# A minibinder against a DUF4286 protein from Bergeyella zoohelcum

A phenylalanine on a β-strand stands out at this site on the DUF4286 domain-containing protein from Bergeyella zoohelcum. The starting design, a 70-residue minibinder, gathers a loop and a helix around that ring, lays both helices across the target's sheet, and pairs a strand with the sheet's edge.

Target sequence: MAILSVSFHATPEKIEDWKVYLQGSVMPWAKNFCGEKRVLLSEIETEVVAEGKNYNLLLFFDNATLRNHFFDEKIALLIKDITATFGNEVMVFPSKLNQI

Starting binder sequence: GPSLRFEVIVSPAPPGYPYSKETLRRLIKYFQKVIEENPDDPLLRAVALATKLALERLLREKEERERRRQ

Co-folded model of the target and the binder:
Amino acid sequence: MAILSVSFHATPEKIEDWKVYLQGSVMPWAKNFCGEKRVLLSEIETEVVAEGKNYNLLLFFDNATLRNHFFDEKIALLIKDITATFGNEVMVFPSKLNQI
Amino acid sequence: GPSLRFEVIVSPAPPGYPYSKETLRRLIKYFQKVIEENPDDPLLRAVALATKLALERLLREKEERERRRQ
């Protein structure tokens, strides 16, 4: 099992629009490619609302080959779409997690 | 510190961040706090560590650019 972790930070100005986009666009997209049981969205709780909010999307793959292919083919498109919609008000941090 | 169940491989962050060094430092501190406050959640800790490392890279790149201009 291999994991792709995508963290998001939304500024205070865009939090509400980001939540709508995340649930309405990102989650259906992720579930369509990975399957509903292979996607986990979390909000990382924080005391510091003035800095915005942090979210994490986990995508689970049977192996690293499938995860790396998805990363190479799809994550850049996701970032492009988010940037087109939110500019610099949403930061995106993809990471590859390997179980050890 | 608490052990991680996952080896984290950090991908390069996208260019063009709007955030100041101060904002980056606050976000780094926030994710370090997530790591420290969740000793029994290895997946959350791995996620927070990956994000922290990406932010630290951005901060170092921003500091390096400013140093070159001086």

Every structure and outcome here comes from computational prediction, and none has been tested experimentally. Substitutions always refer to the binder, and each variant is made from the running best and compared with it.

## The helices and the long loop

The first variant combines P18D, K33R and L55A. In the starting binder, P18 rests against target N88, K33 forms a salt bridge with target E47, and L55 touches the phenylalanine, target F93. Predicted affinity increases greatly, and all three substitutions carry forward. The pose shifts: D18 and R33 have no lasting partners, A55 still meets the ring, and binder P14 reaches target F71 and P94. A smaller residue at 55 may let the helix settle better, though its effect is not isolated.

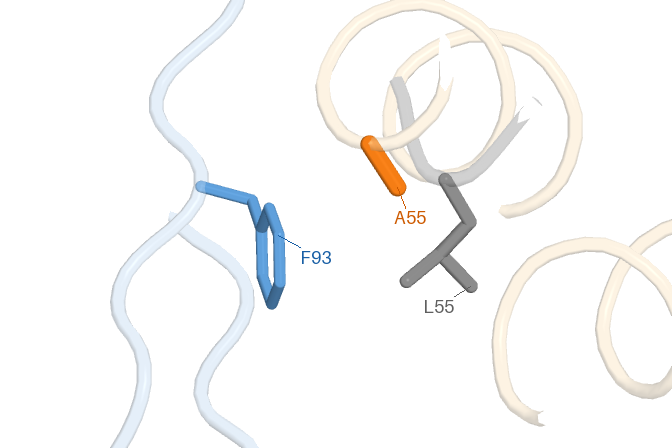
L55A beside target F93, with the old side chain gray, the new one orange and target residues blue. Here and below, any dashes link polar atoms that lie close in one sampled model; some don't hold up in repeat predictions, and the text doesn't count them.

Next come I9V, L27V and L43R. Binder I9 pairs its backbone with target K96 and touches N98, L27 lies against target H9 and F93, and L43 meets target L58. Predicted binding is reduced. V9 loses target N98, V27 adds target M91, and R43 keeps its partner. Placing a charge against a leucine may be part of the cost.

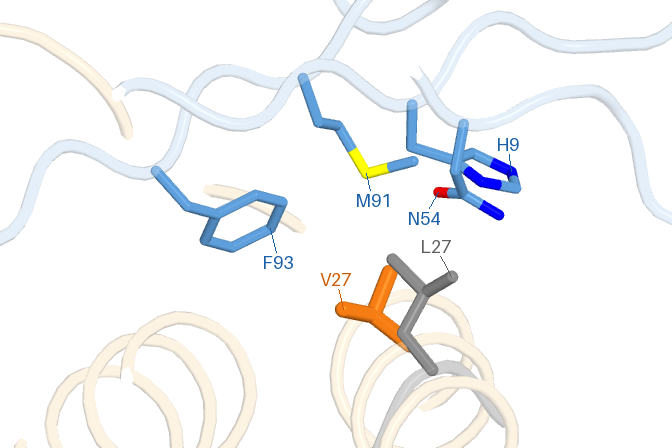
L27V with target H9, N54, M91 and F93.

Y17N and S20V alter the loop, where Y17 leans on target T83, G87 and N88, and S20 grazes target M91. The modelled interface deteriorates sharply. N17 holds no stable contact, while V20 meets target N88 and M91. The pose moves, and binder R5 and F6 lose contacts at the target's C-terminal end, suggesting that the loop helps position the whole binder.

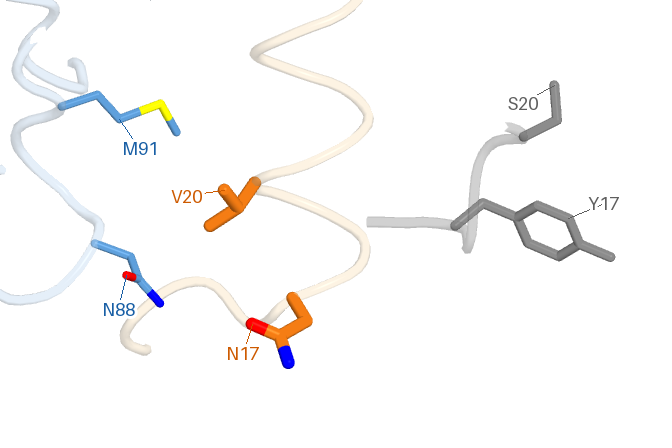
Y17N and S20V near target N88 and M91, with the old binder laid onto the new pose.

## The edge strand and the surroundings of target F93

R5F and E7N replace residues that both touch target I100 and make backbone hydrogen bonds, R5 to target I100 and E7 to target N98. Predicted affinity decreases. The backbone bonds survive, but F5 no longer lies against the isoleucine, and binder P14 leaves target F71 and P94. Strand pairing alone seems insufficient to preserve the fit.

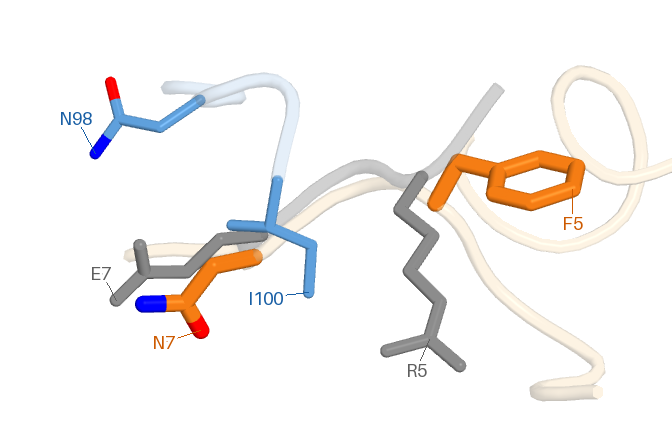
E7N and R5F beside target N98 and I100.

L24F, A54Q and L58Y enlarge three binder residues that all contact target F93. Together they are predicted to destabilize the complex. Each keeps the ring and adds a partner on the target: F24 reaches M91, Q54 reaches P94, and Y58 hydrogen-bonds to the V92 backbone. Contacts along the binder's strand are lost, so the combined bulk may displace it.

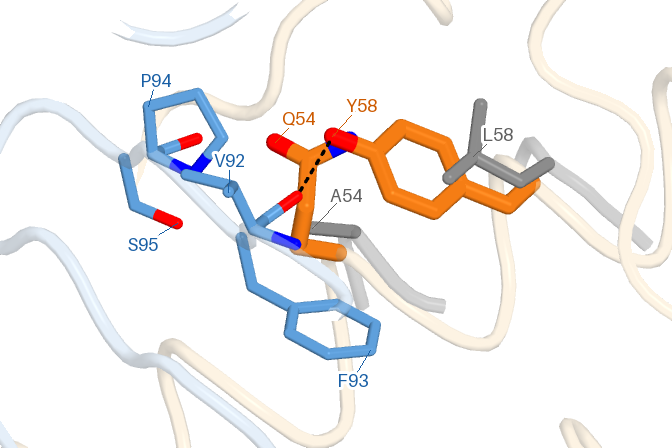
A54Q and L58Y with target V92, F93, P94 and S95.

In the variant with L24S and R26F, the original L24 touches target F93, while R26 hydrogen-bonds to target H9 and holds target E51 through a salt bridge and a backbone bond. Predicted binding is much reduced. S24 only brushes target M91, and F26 simply lies against the glutamate. Losing both nonpolar cover and a polar network probably explains the drop.

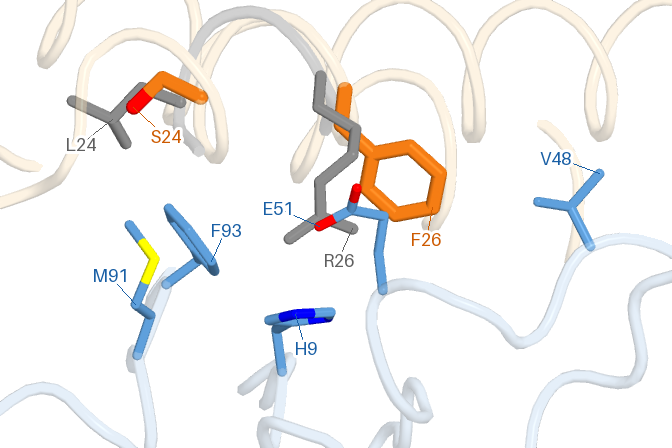
R26F and L24S among target H9, V48, E51, M91 and F93.

S3N changes a residue that just skims target I100, and Y19L replaces a tyrosine that covers target M91 and F93 and hydrogen-bonds to the V92 backbone. There is a large decrease in predicted affinity. N3 has no regular partner. L19 keeps the nonpolar contacts but has no hydroxyl for the bond, a plausible source of the loss.

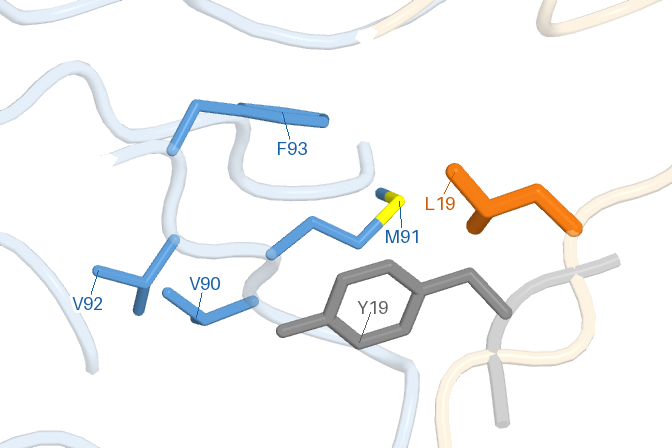
Y19L against target V90, M91, V92 and F93.

R5V, A55L and L58I follow. Binder R5 pairs with and touches target I100, and binder A55 and L58 both meet target F93. The modelled interface deteriorates markedly. V5 and L55 keep those contacts, I58 only grazes target M91 and F93, and the pose shifts, taking binder P14 off target F71 and P94. Restoring leucine at 55 may undo the earlier fit.

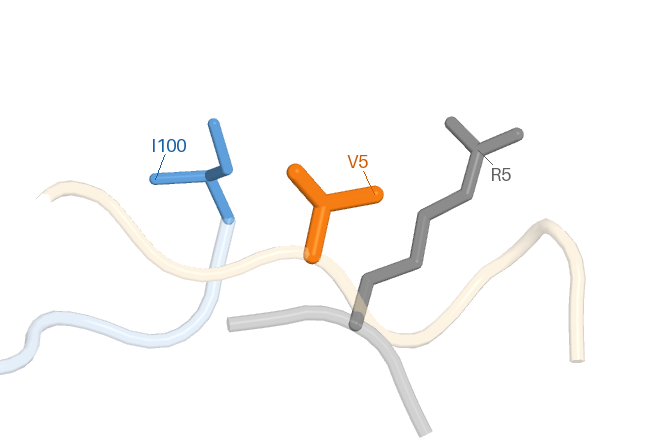
R5V beside target I100.

L24I, A50V and A55V introduce β-branched side chains into the helices. Beforehand, L24 and A55 contact target F93, and the backbone of binder A50 hydrogen-bonds to target S95. This combination is predicted to destabilize the complex strongly. I24 loses the ring and V55 keeps it, while V50 trades its bond for contact with target S95 and L97. β-branched residues generally suit helices less well, and these may also crowd the sheet.

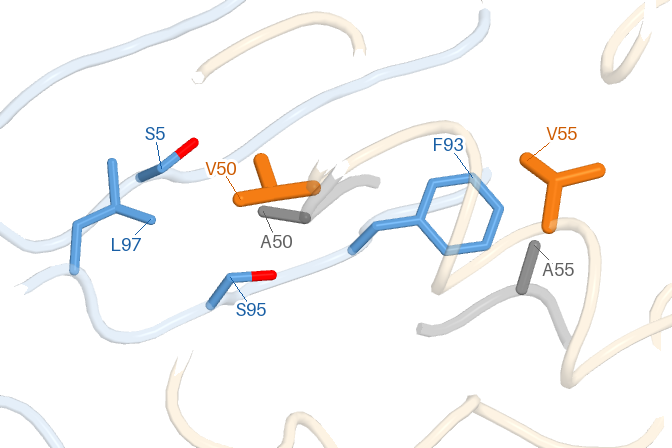
A50V and A55V with target S5, F93, S95 and L97.

## The second helix and the loop

P15L, L43T and L44I come together. Binder P15 lightly touches target I79, L43 sits against target L58, and L44 skims target I44. Predicted binding is greatly reduced, and no reliable placement of the binder emerges. There are no new contacts to interpret, though shortening 43 could remove useful nonpolar cover.

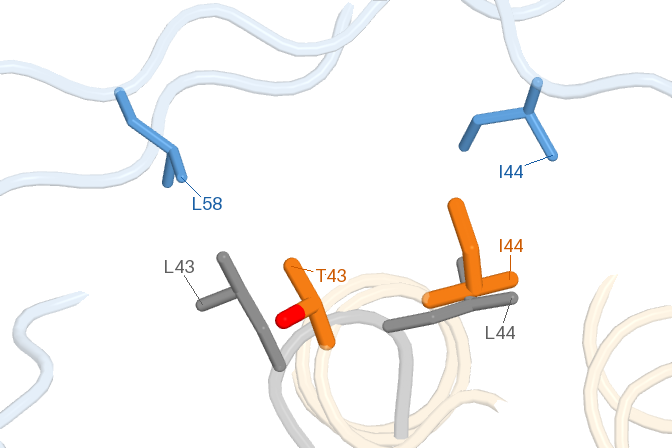
L43T and L44I near target I44 and L58.

The next variant carries S3Y, Y19W and A54T. S3 is marginally in contact with target I100, Y19 spans target M91 and F93 and bonds to the V92 backbone, and A54 meets target F93. Predicted affinity decreases steeply. Y3 finds no partner and T54 stays on the ring, while W19 lies along target N88, V90 and M91. Like leucine, tryptophan loses the backbone bond here, which suggests that tyrosine's hydroxyl matters.

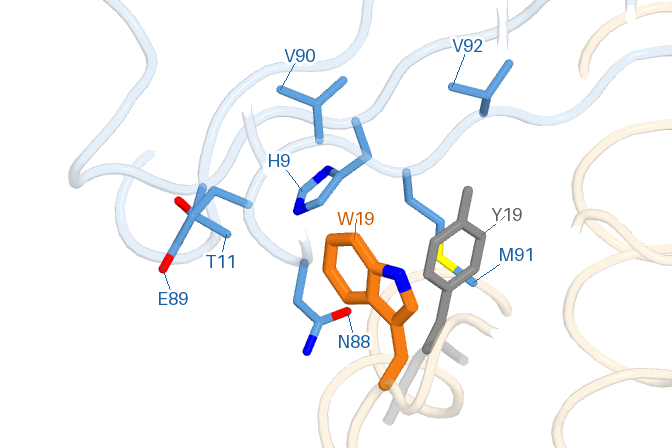
Y19W among target H9, T11, N88, E89, V90, M91 and V92.

V47I, A54Y and L58V reshape the second helix, where V47 touches target N56, and binder A54 and L58 touch target F93. The modelled interface improves, and this variant becomes the running best. I47 extends to target L58, Y54 covers target F93 and P94, and V58 withdraws from the target. Glutamine at 54 reached the same pair in a poorer variant, so the gain may reflect the aromatic ring, room made at 58, or fuller packing at 47.

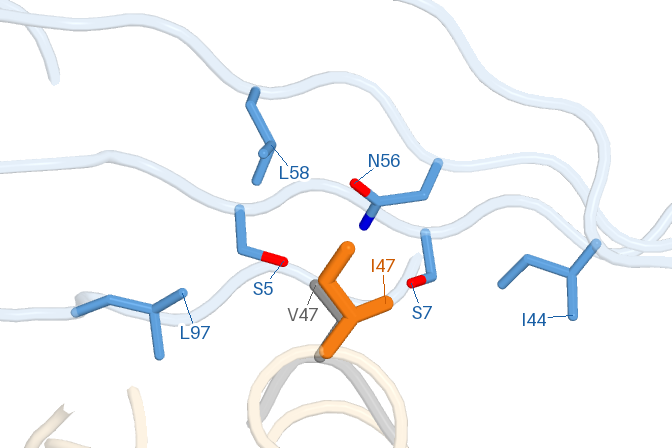
V47I with target S5, S7, I44, N56, L58 and L97.

## Both helices across the sheet

R26D and A55H replace the arginine that engages target H9 and E51 and the alanine beside target F93. Predicted binding is drastically reduced, leaving the binder's position uncertain. An aspartate could repel the target glutamate, and histidine may be too bulky at 55.

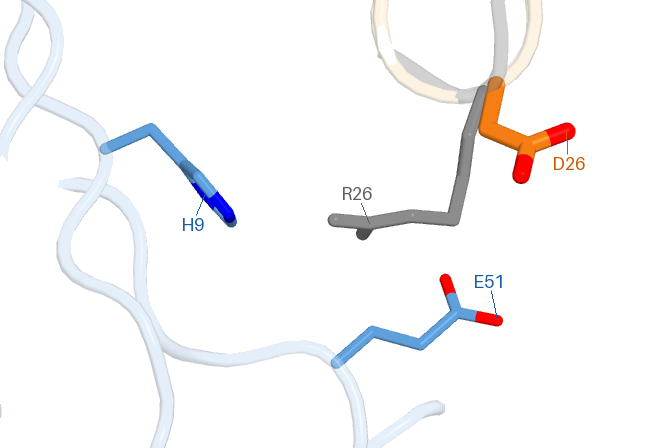
R26D near target H9 and E51, with the variant laid onto the earlier design's pose.

Y17W, R26W and A55L enlarge residues that contact, respectively, target T83, G87 and N88, target H9 and E51, and target F93. The modelled interface deteriorates severely. W17 moves to target V92, and L55 still meets the phenylalanine. W26 touches the arginine's partners without its hydrogen bonds or salt bridge, so the loss of polar bonding is again a likely contributor.

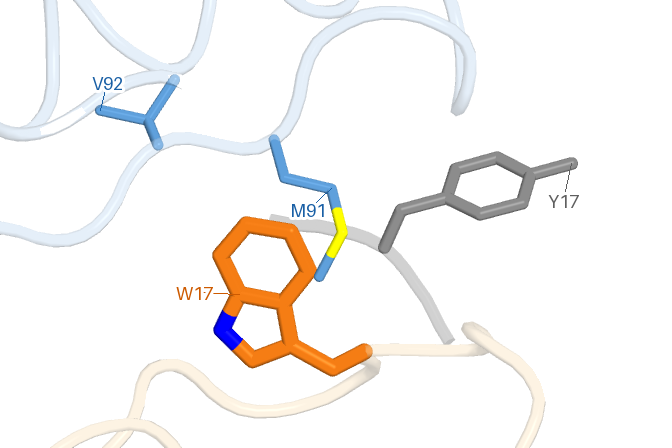
Y17W near target M91 and V92, with the old binder laid onto the new pose.

Y30L, F31Y and A50T are tried together. Y30 hydrogen-bonds to the backbone of target E45 and touches T46, F31 lies against target I44 and N54, and binder A50 bonds through its backbone to target S95. Predicted affinity decreases. L30 retains only target T46, Y31 retains only target I44, and T50 bonds to target S95 and touches L97. The missing hydrogen bond at 30 or extra bulk at 50 could be responsible.

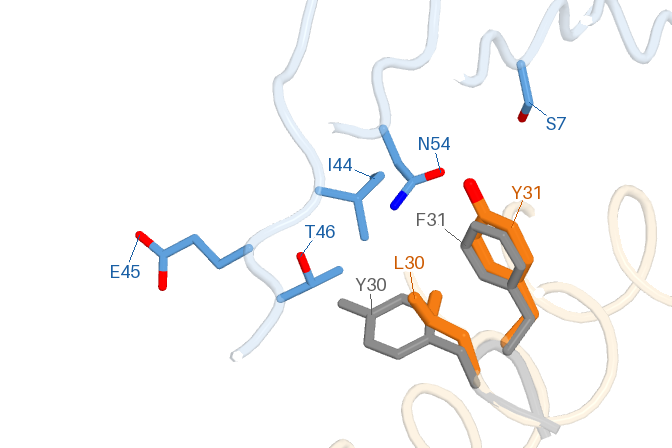
Y30L and F31Y with target S7, I44, E45, T46 and N54.

E7L, I47L and T51A involve the strand and second helix. E7 pairs with target N98 and touches I100, I47 meets target N56 and L58, and T51 hydrogen-bonds to target S7 and touches F93. The substitutions are predicted to destabilize the complex heavily, and no dependable pose is found. Alanine cannot supply threonine's hydroxyl, but the blame cannot be assigned to one change.

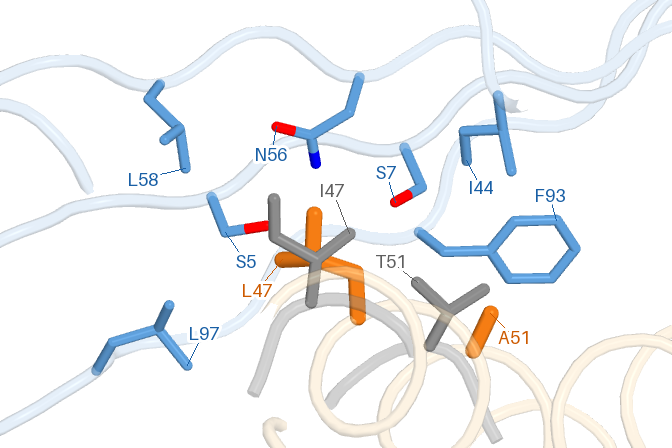
I47L and T51A among target S5, S7, I44, N56, L58, F93 and L97.

## The loop, the first helix and the strand

S20P replaces a loop residue now without a consistent partner, and Y30E replaces the tyrosine on target E45 and T46. Predicted binding is improved, and both substitutions enter the running best. P20 meets target N88, while E30 lies along target V48 and V49 and hydrogen-bonds to the backbone of target A50. Proline may steady the binder's loop, and glutamate, unlike leucine, offers a polar anchor to the target's loop.

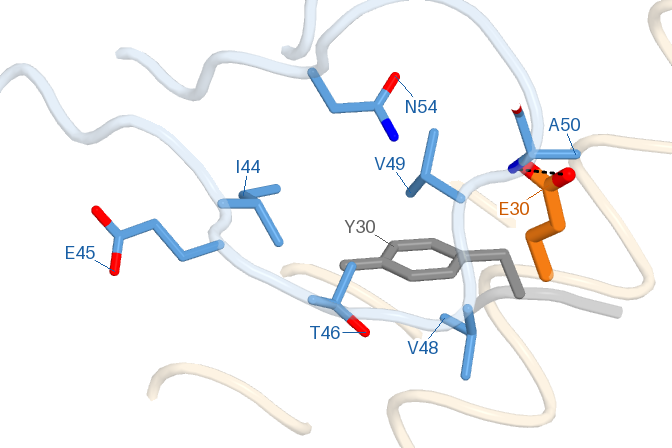
Y30E with target I44, E45, T46, V48, V49, A50 and N54.

S11P, A13P and F31Y come next. S11 touches target F71, A13 has no persistent contact, and F31 meets target I44 and N54. Predicted binding is essentially unchanged, so the running best stays. P11 adds target P94, P13 remains free, Y31 keeps only target N54, and binder E30 loses its hydrogen bond. Small gains and losses may cancel.

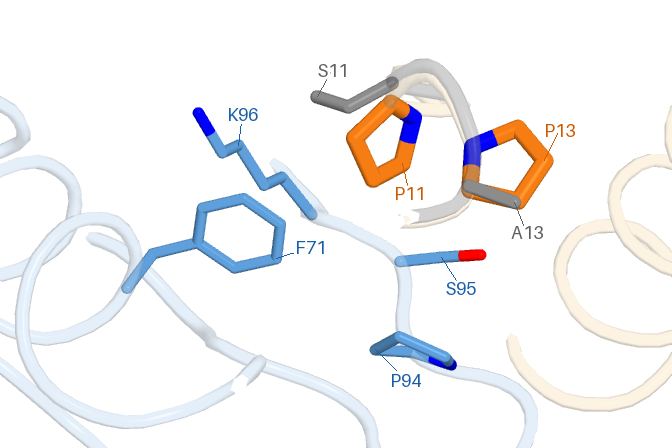
S11P and A13P near target F71, P94, S95 and K96.

F6H, L27Y and L43Q put polar groups on nonpolar residues. F6 contacts target I3, L97 and Q99, L27 contacts target H9 and F93, and L43 contacts target L58. Predicted affinity decreases greatly. H6 keeps only target Q99, Q43 stays on the leucine, and Y27 adds target M91 and a hydrogen bond to N54. Binder R26 and E30 both lose hydrogen bonds, so the tyrosine may disturb its helix while histidine uncovers a hydrophobic patch.

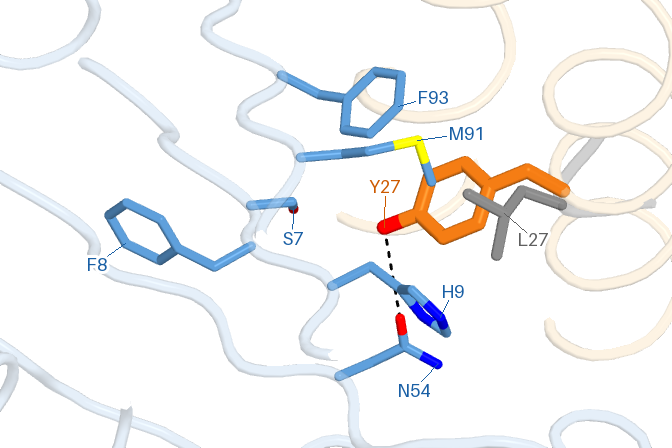
L27Y among target S7, F8, H9, N54, M91 and F93.

## What the target asks of a binder

The best design overall is the variant that added S20P and Y30E, and it also carries P18D, K33R, V47I, A54Y, L55A and L58V. Its interface is modelled with confidence, and its predicted binding is far better than at the start.

Final binder sequence: GPSLRFEVIVSPAPPGYDYPKETLRRLIKEFQRVIEENPDDPLLRAIALATKLYAERVLREKEERERRRQ

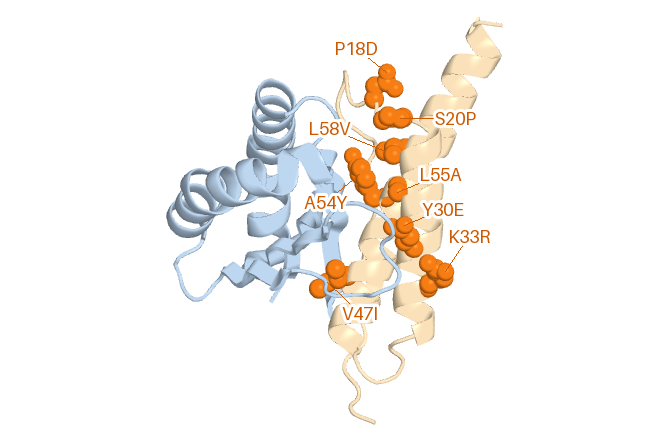
The final complex, with the target pale blue, the binder pale orange and side chains that differ from the start as orange spheres.

Because substitutions came in groups, each single-position preference is an inference. The predictions favor a binder whose residues 5, 7 and 9 pair their backbones with target I100, N98 and K96, while F6 and V8 cover target L97. They favor surrounding target F93 with matched sizes: leucines at binder 24 and 27, tyrosines at 19 and 54, and alanine at 55. Nonpolar L43 and I47 suit target L58, and proline at 20 suits the contact with target N88.

The favored polar anchors are binder Y17 and Y19 to the backbone of target V92, R26 to target H9, E30 to the backbone of target A50, and T51 to target S7. The predictions argue against enlarging binder 50 or 55, putting polar residues at 6 or 43, and replacing Y17, Y19 or R26. Added contacts often accompany poorer predicted binding when existing hydrogen bonds or packing are lost elsewhere.